Nanobody mutations against a DUF86 domain-containing protein

An aspartate sits among the methionines, isoleucines and leucines of a largely helical site on this DUF86 domain-containing protein from Eubacteriales. Every structure and binding change described here was computed, and none was measured in the lab.

Target sequence: MKQHNRDKSILQHMIEHCDKIQKALNRFGDDFETFKNDDVLRDAVSMNLQQIGELAKKFSDEFLTATRPEMNWRAITGMRNLFAHDYGSMDIERIWETAVNDIPTLSEYCKFKLESGIFD

Starting nanobody: DVQLQESGGGSVQAGGSLTLSCTASGLIFDKPLMGWYRQAPGKERELIATIIGEDRKTYKDSVQGRFIITRDNTGDNTKSTVTLQMNRLKPEDTAVYYCNTGIIFSGSRTWGQGTRVTVSS

Predicted complex (target, then binder):
Amino acid sequence: MKQHNRDKSILQHMIEHCDKIQKALNRFGDDFETFKNDDVLRDAVSMNLQQIGELAKKFSDEFLTATRPEMNWRAITGMRNLFAHDYGSMDIERIWETAVNDIPTLSEYCKFKLESGIFD
Amino acid sequence: DVQLQESGGGSVQAGGSLTLSCTASGLIFDKPLMGWYRQAPGKERELIATIIGEDRKTYKDSVQGRFIITRDNTGDNTKSTVTLQMNRLKPEDTAVYYCNTGIIFSGSRTWGQGTRVTVSS
């Protein structure tokens, strides 16, 4: 019960961060060149991506095991590498690709799990 | 690395139908989240349909009710095969269509060659 409530909350917060990313891109950066040249936009997107990665580390082992056939949570927790300082700078292209190609599907997946009734 | 092959594109008249096919290999997941994307000339690639697990499907508003994504349930864990049935095609559906797993997050995404769909008025 306690871990079910925590996993539910994690999914809800992930959706919130996904929404913030999508709203920011829709409002300010609808193409890569705009995104590349706007460091405030990139920082906002990057902050939300980092929060998603941190949230993914907090899922219960039960939730991770049950959802492993559907979702690559390891890739999500490994997202920190996009922001690692070891390479001297942020990988703008990879952050863009993640934000436009992965975030919409993560948002839909989180909504799917919340709607599935597993937390009722 | 994931390898992607799209097929089934071609030219049709408005109102026509096409079925696209996608095979993703190099995956270690039973039923990975898969998506169809499209890129019209001069536009960014956009996600238009997803399939999650066995049969949870989502669609962008512009294709809702006309396109149907389906997963092949063959059980080969090293491959994932999905199709996109496209009905009542419109000229604005003209694009190169790509499939991919919906969750990469670990770095560079690899794209296939895509399959071109041309819808003439």

Numbering is sequential along each chain, with no antibody scheme, and all mutations were in the binder. At the start, binder Phe105 in CDR3 lay against target Ala75, Ile76, Met79, Thr98, Asp102, Ile103 and Leu106. CDR1 met the target's Pro69 to Asn72 loop, and CDR2 reached target Phe112. Each trial was made from and compared with the reference, the best design up to that point.

Trial 1. Mutating arginine 56 to glycine in CDR2 improved the modelled interface. The arginine had rested on target Phe112 and formed a salt bridge with Glu115, whereas glycine only grazed Phe112. Binder Gly102 also lost its backbone hydrogen bond to target Thr105. These losses did not explain the gain, though a smaller, more flexible residue may have let the loop settle. This became the reference.

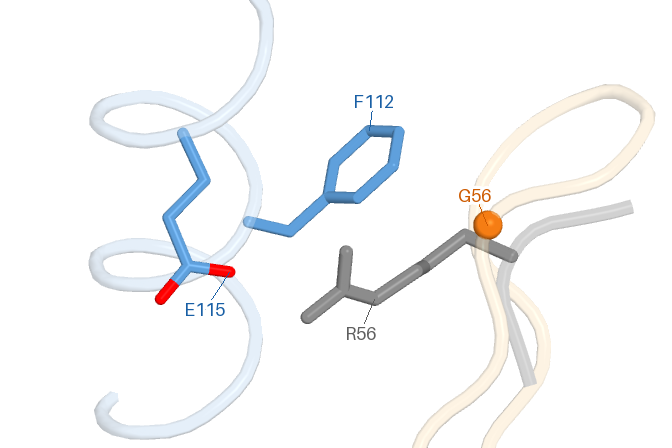
Arginine 56 to glycine beside target Phe112 and Glu115, with the old side chain gray, the new one orange and target residues blue. Each close-up shows one of several predicted models, with close polar atoms joined by dashes; the description keeps to bonds found in a majority of the models.

Trial 2. With lysine 31 to alanine in CDR1 and glycine 107 to arginine in CDR3, predicted affinity was much lower. Lys31 had lightly touched target Pro69 and Glu70, and Gly107 had skimmed target Leu82, Arg94, Glu97 and Thr98. The variant could not be placed reliably, and neither mutation could be singled out.

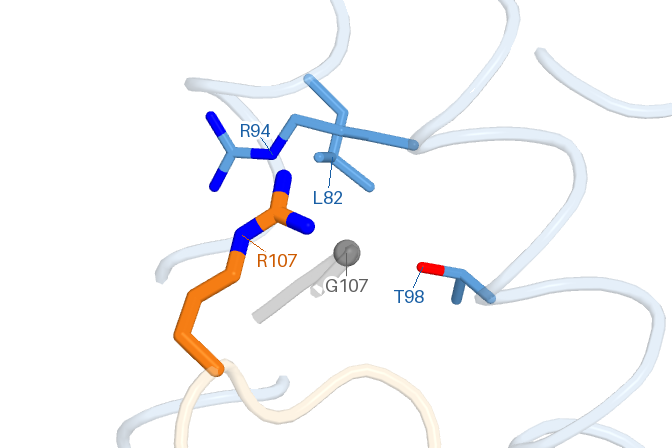
Glycine 107 to arginine, overlaid on the earlier pose, near target Leu82, Arg94 and Thr98.

Trial 3. Phenylalanine 29 to aspartate and glycine 107 to serine left the modelled interface essentially unchanged. The CDR1 ring had covered target Arg68, Pro69 and Asn72, while aspartate just reached Pro69. Serine brushed target Arg94, and binder Arg109 came off target Asn101. The ring's packing seemed dispensable, but the reference stayed.

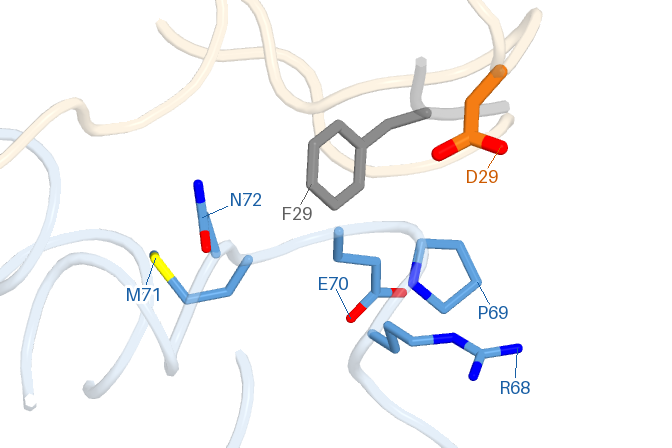
Phenylalanine 29 to aspartate beside target Arg68 through Asn72.

Trial 4. The modelled interface deteriorated sharply with glycine 56 to alanine, glycine 102 to tryptophan and isoleucine 103 to leucine. In CDR3, Ile103 had leaned on target Met71, with Gly102 close to target Met71 and Thr105. No dependable pose emerged. Tryptophan may have been too bulky there, but either of the other mutations could have contributed.

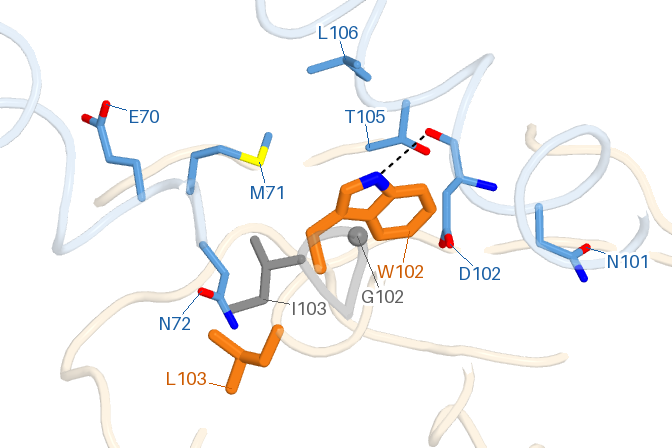
Isoleucine 103 to leucine and glycine 102 to tryptophan near target Met71, Asp102 and Thr105.

Trial 5. Glycine 102 to arginine together with glycine 107 to arginine gave higher predicted affinity. Where the glycines had made only glancing contact, Arg102 formed a salt bridge with target Asp102 and a hydrogen bond to the backbone of Asn101. Arg107 paired with target Glu97 and lay against Arg94 despite their like charges. The pose shifted, so that binder Asp30 and Lys31 made backbone hydrogen bonds with target Pro69, while binder Leu33, Tyr37 and Leu47 lost contacts with target Tyr109, Asn101 and Pro104, respectively. Long, positive side chains plausibly suited this acidic stretch, and both were carried forward.

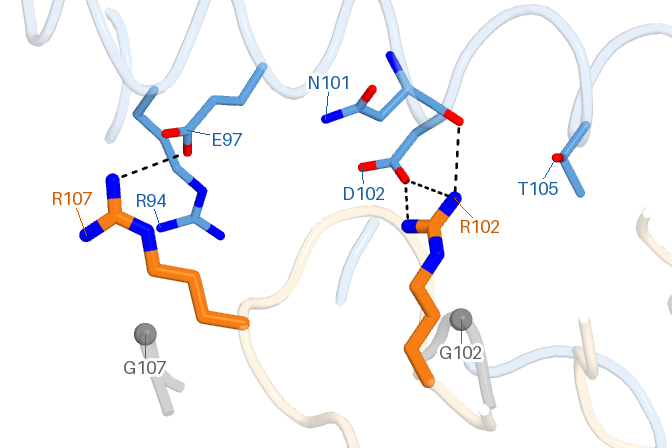
Glycine 102 to arginine and glycine 107 to arginine near target Arg94, Glu97, Asn101 and Asp102, with the old binder overlaid on the new pose.

Trial 6. After isoleucine 28 to serine in CDR1, predicted affinity held about level. Neither side chain had a lasting contact with the target, which probably explained the indifference. Isoleucine was retained.

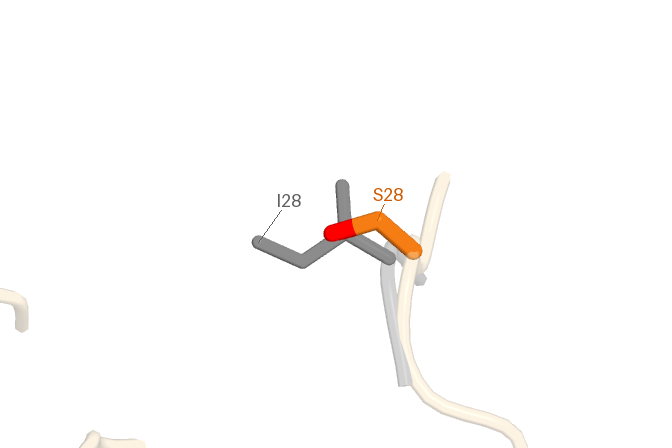
Isoleucine 28 to serine, with no target residue near enough to draw.

Trial 7. Glycine 53 to glutamate in CDR2 made the modelled interface deteriorate severely. Glycine had sat just within reach of target Glu70, and the variant found no convincing pose. Repulsion between the carboxylates, crowding or lost backbone freedom could each have been responsible.

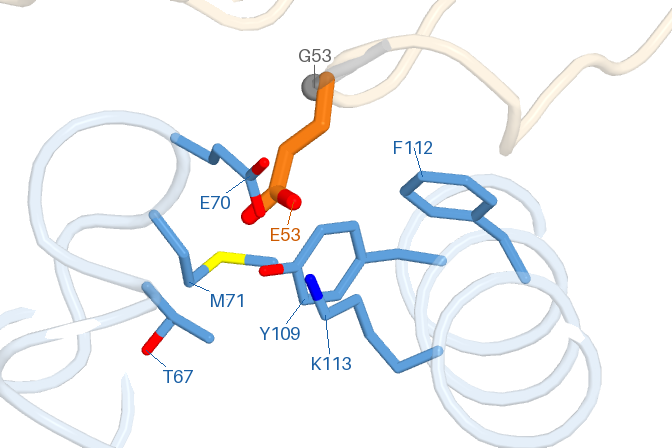
Glycine 53 to glutamate, overlaid on the earlier pose, near target Glu70, Met71, Tyr109 and Phe112.

Trial 8. Aspartate 30 to leucine and lysine 31 to histidine lowered predicted affinity greatly. Leucine lost the aspartate's backbone hydrogen bond to target Pro69 and most of its packing, and binder Phe29 also left that proline. Histidine kept the backbone bond at position 31. CDR1 appeared to have loosened against the target loop.

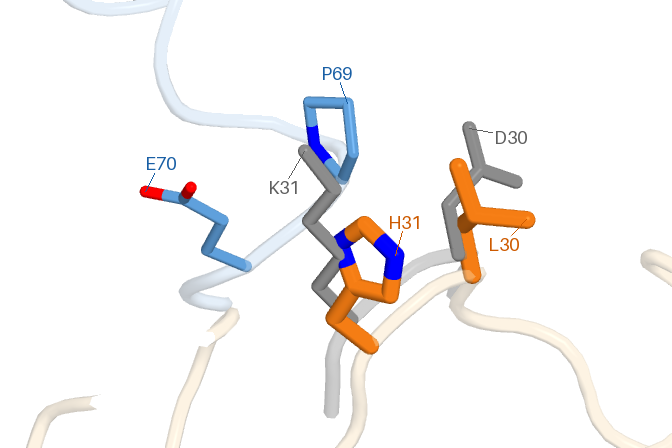
Aspartate 30 to leucine and lysine 31 to histidine beside target Pro69 and Glu70.

Trial 9. When glycine 56 to arginine was combined with serine 106 to valine, the modelled interface deteriorated. The restored arginine packed on target Glu108 and Phe112 and formed salt bridges with Glu108 and Glu115. In CDR3, valine grazed target Ala75, where serine had grazed Arg94. Binder Ile52 and Leu33 gained packing, but Asp30 and Lys31 lost their backbone bonds to target Pro69. Closer contact at CDR2 may have come at the expense of CDR1, although valine's share was unknown.

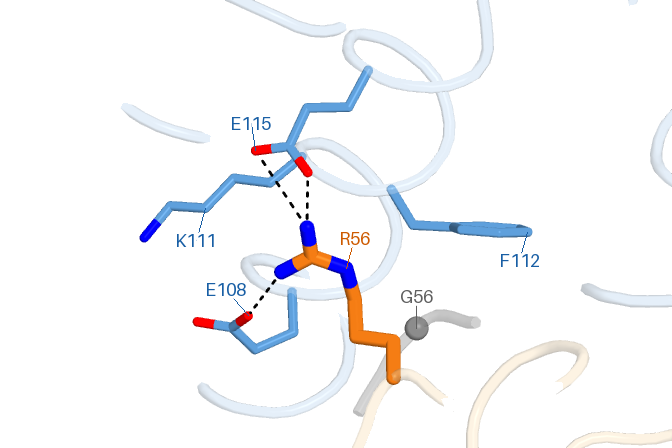
Glycine 56 to arginine near target Glu108, Lys111, Phe112 and Glu115.

Trial 10. Predicted affinity was far lower with glutamate 54 to serine, aspartate 55 to asparagine and isoleucine 103 to leucine. Both acidic CDR2 residues had rested against target Phe112, and Ile103 against target Asn72. The variant's placement was uncertain. Leucine 103 had also featured in trial 4, hinting that isoleucine's branching mattered, but it was never tested alone.

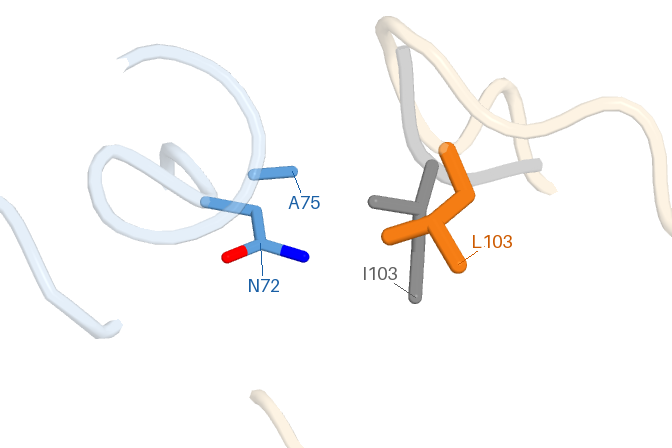
Isoleucine 103 to leucine beside target Asn72 and Ala75.

Trial 11. On its own, lysine 31 to alanine caused the modelled interface to deteriorate markedly. Alanine preserved the backbone hydrogen bond to target Pro69, yet binder Asp30 lost its own and Phe29 slipped off the proline. Lysine may have helped position CDR1, perhaps through attraction to nearby target Glu70. Its removal could also have accounted for trials 2 and 8.

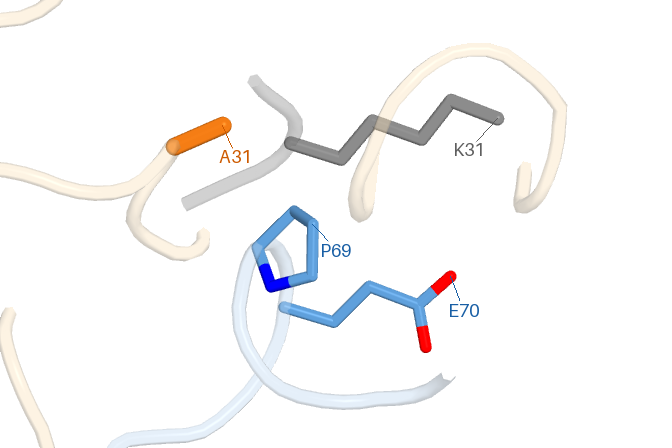
Lysine 31 to alanine beside target Pro69 and Glu70.

Trial 12. Aspartate 30 to alanine, aspartate 55 to isoleucine and phenylalanine 105 to glutamate left predicted affinity much lower. The aspartates had touched target Pro69 and Phe112, respectively, and Phe105 had filled the largely hydrophobic patch around target Ile76, Met79 and Leu106. No credible pose remained. Burying a carboxylate there, next to target Asp102, was the likeliest cause, though it was not isolated.

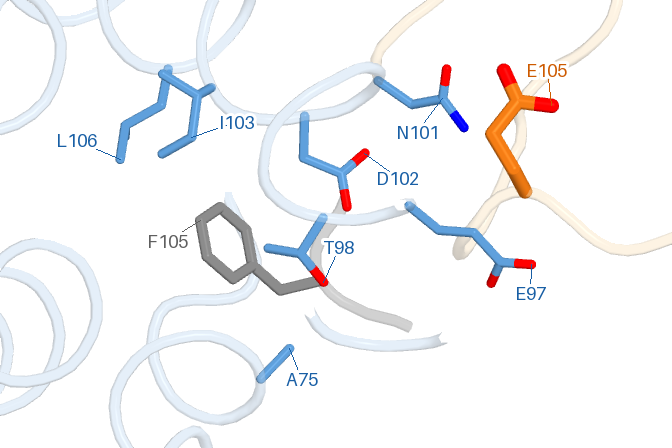
Phenylalanine 105 to glutamate, overlaid on the earlier pose, among target Ala75, Thr98, Asp102 and Leu106.

Trial 13. A steep deterioration of the modelled interface followed threonine 50 to asparagine, isoleucine 103 to serine and serine 106 to isoleucine. Thr50 in CDR2 and Ser106 had only skimmed target Thr105 and Arg94, respectively, while Ile103 had packed against target Asn72. Lost packing at 103 or added bulk at 106 were possible causes, but there was no trustworthy pose to examine.

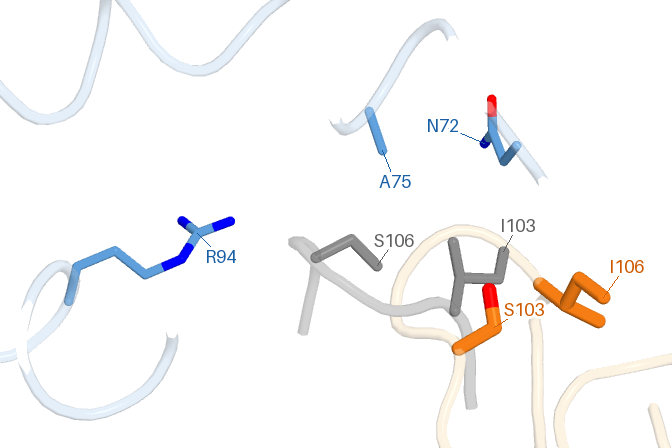
Isoleucine 103 to serine and serine 106 to isoleucine, overlaid on the earlier pose, near target Asn72, Ala75 and Arg94.

Trial 14. With phenylalanine 29 to leucine, aspartate 30 to arginine and serine 108 to aspartate, predicted affinity was much higher. Leucine packed on target Met71, whereas phenylalanine had lain on Pro69 and Asn72, and binder Ile52 moved off Met71. Arginine kept the backbone bond to target Pro69, and position 108 in CDR3 still made no persistent contact. Leucine's fit against methionine, or a more positive CDR1 near target Glu70, may have helped, but the credit could not be divided. All three entered the reference.

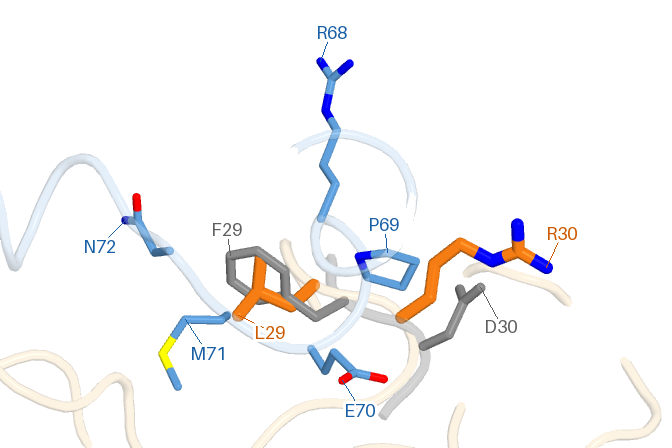
Phenylalanine 29 to leucine and aspartate 30 to arginine beside target Arg68 through Asn72.

Trial 15. The modelled interface deteriorated drastically on mutating leucine 29 to proline, arginine 30 to aspartate and lysine 31 to phenylalanine. These residues had supplied packing on target Met71 and backbone bonds to Pro69, and the variant had no reliable pose. Proline's rigidity and the loss of positive charge were both plausible causes.

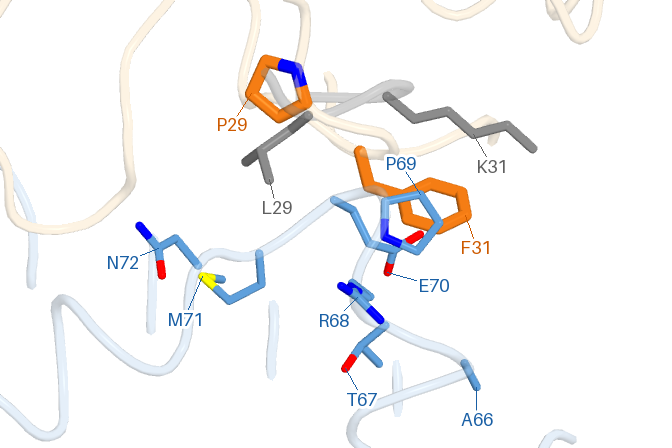
Leucine 29 to proline and lysine 31 to phenylalanine, overlaid on the earlier pose, beside target Ala66 through Asn72.

Trial 16. Glycine 56 to valine gave lower predicted affinity. Valine packed on target Glu108, Tyr109 and Phe112, where glycine had hardly reached Phe112. Binder Ile52 also gained contact with target Thr105, and binder Arg107 a salt bridge with target Asp91. The extra contacts did not explain the loss, but as with arginine here, a side chain may have disturbed how CDR2 sat.

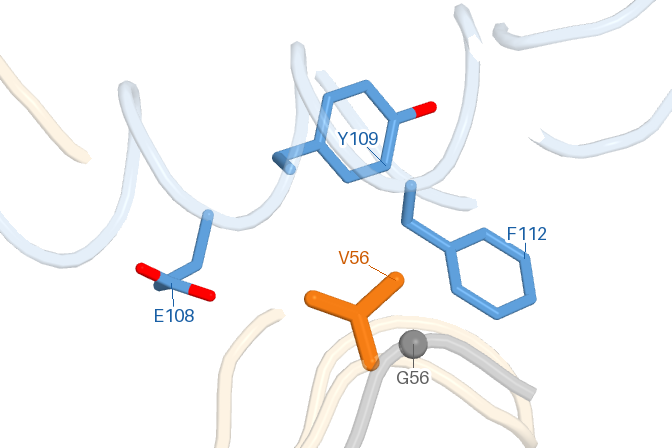
Glycine 56 to valine near target Glu108, Tyr109 and Phe112.

The best design came from trial 14 and differed from the start at Leu29, Arg30, Gly56, Arg102, Arg107 and Asp108. Its interface was modelled with confidence, and its predicted affinity was far higher than the starting nanobody's.

Final sequence: DVQLQESGGGSVQAGGSLTLSCTASGLILRKPLMGWYRQAPGKERELIATIIGEDGKTYKDSVQGRFIITRDNTGDNTKSTVTLQMNRLKPEDTAVYYCNTRIIFSRDRTWGQGTRVTVSS

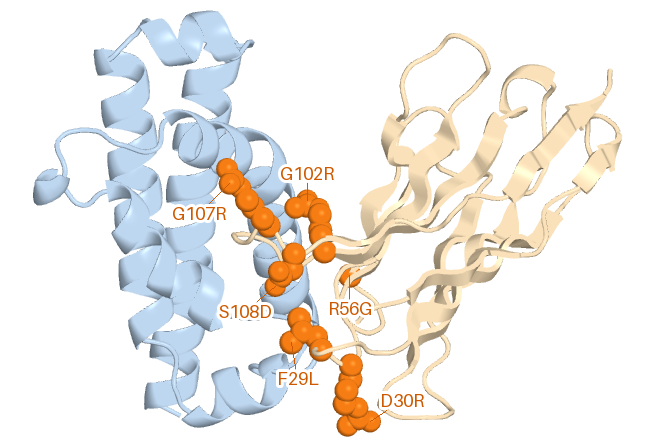
The whole final complex, with the target pale blue, the binder pale orange and side chains that differ from the start as orange spheres.

Against this target, the predictions favored a hydrophobic CDR3 center flanked by positive charge. Binder Phe105 filled the patch around target Ile76, Met79 and Leu106, with Ile104 on target Met71 and Thr105 and Ile103 on target Asn72. Binder Arg102 and Arg107, tested as a pair, met target Asp102 and Glu97. In CDR1, the predictions favored lysine at 31, backbone bonding to target Pro69, and Leu29 and Arg30 as introduced alongside Asp108. In CDR2, they favored glycine at 53 and 56. They argued against glutamate at 53, alanine at 31 and bulk at 56, even when that bulk added contacts. Less certainly, since these came only in combinations, they disfavored replacing binder Ile103 or putting a negative charge at 105.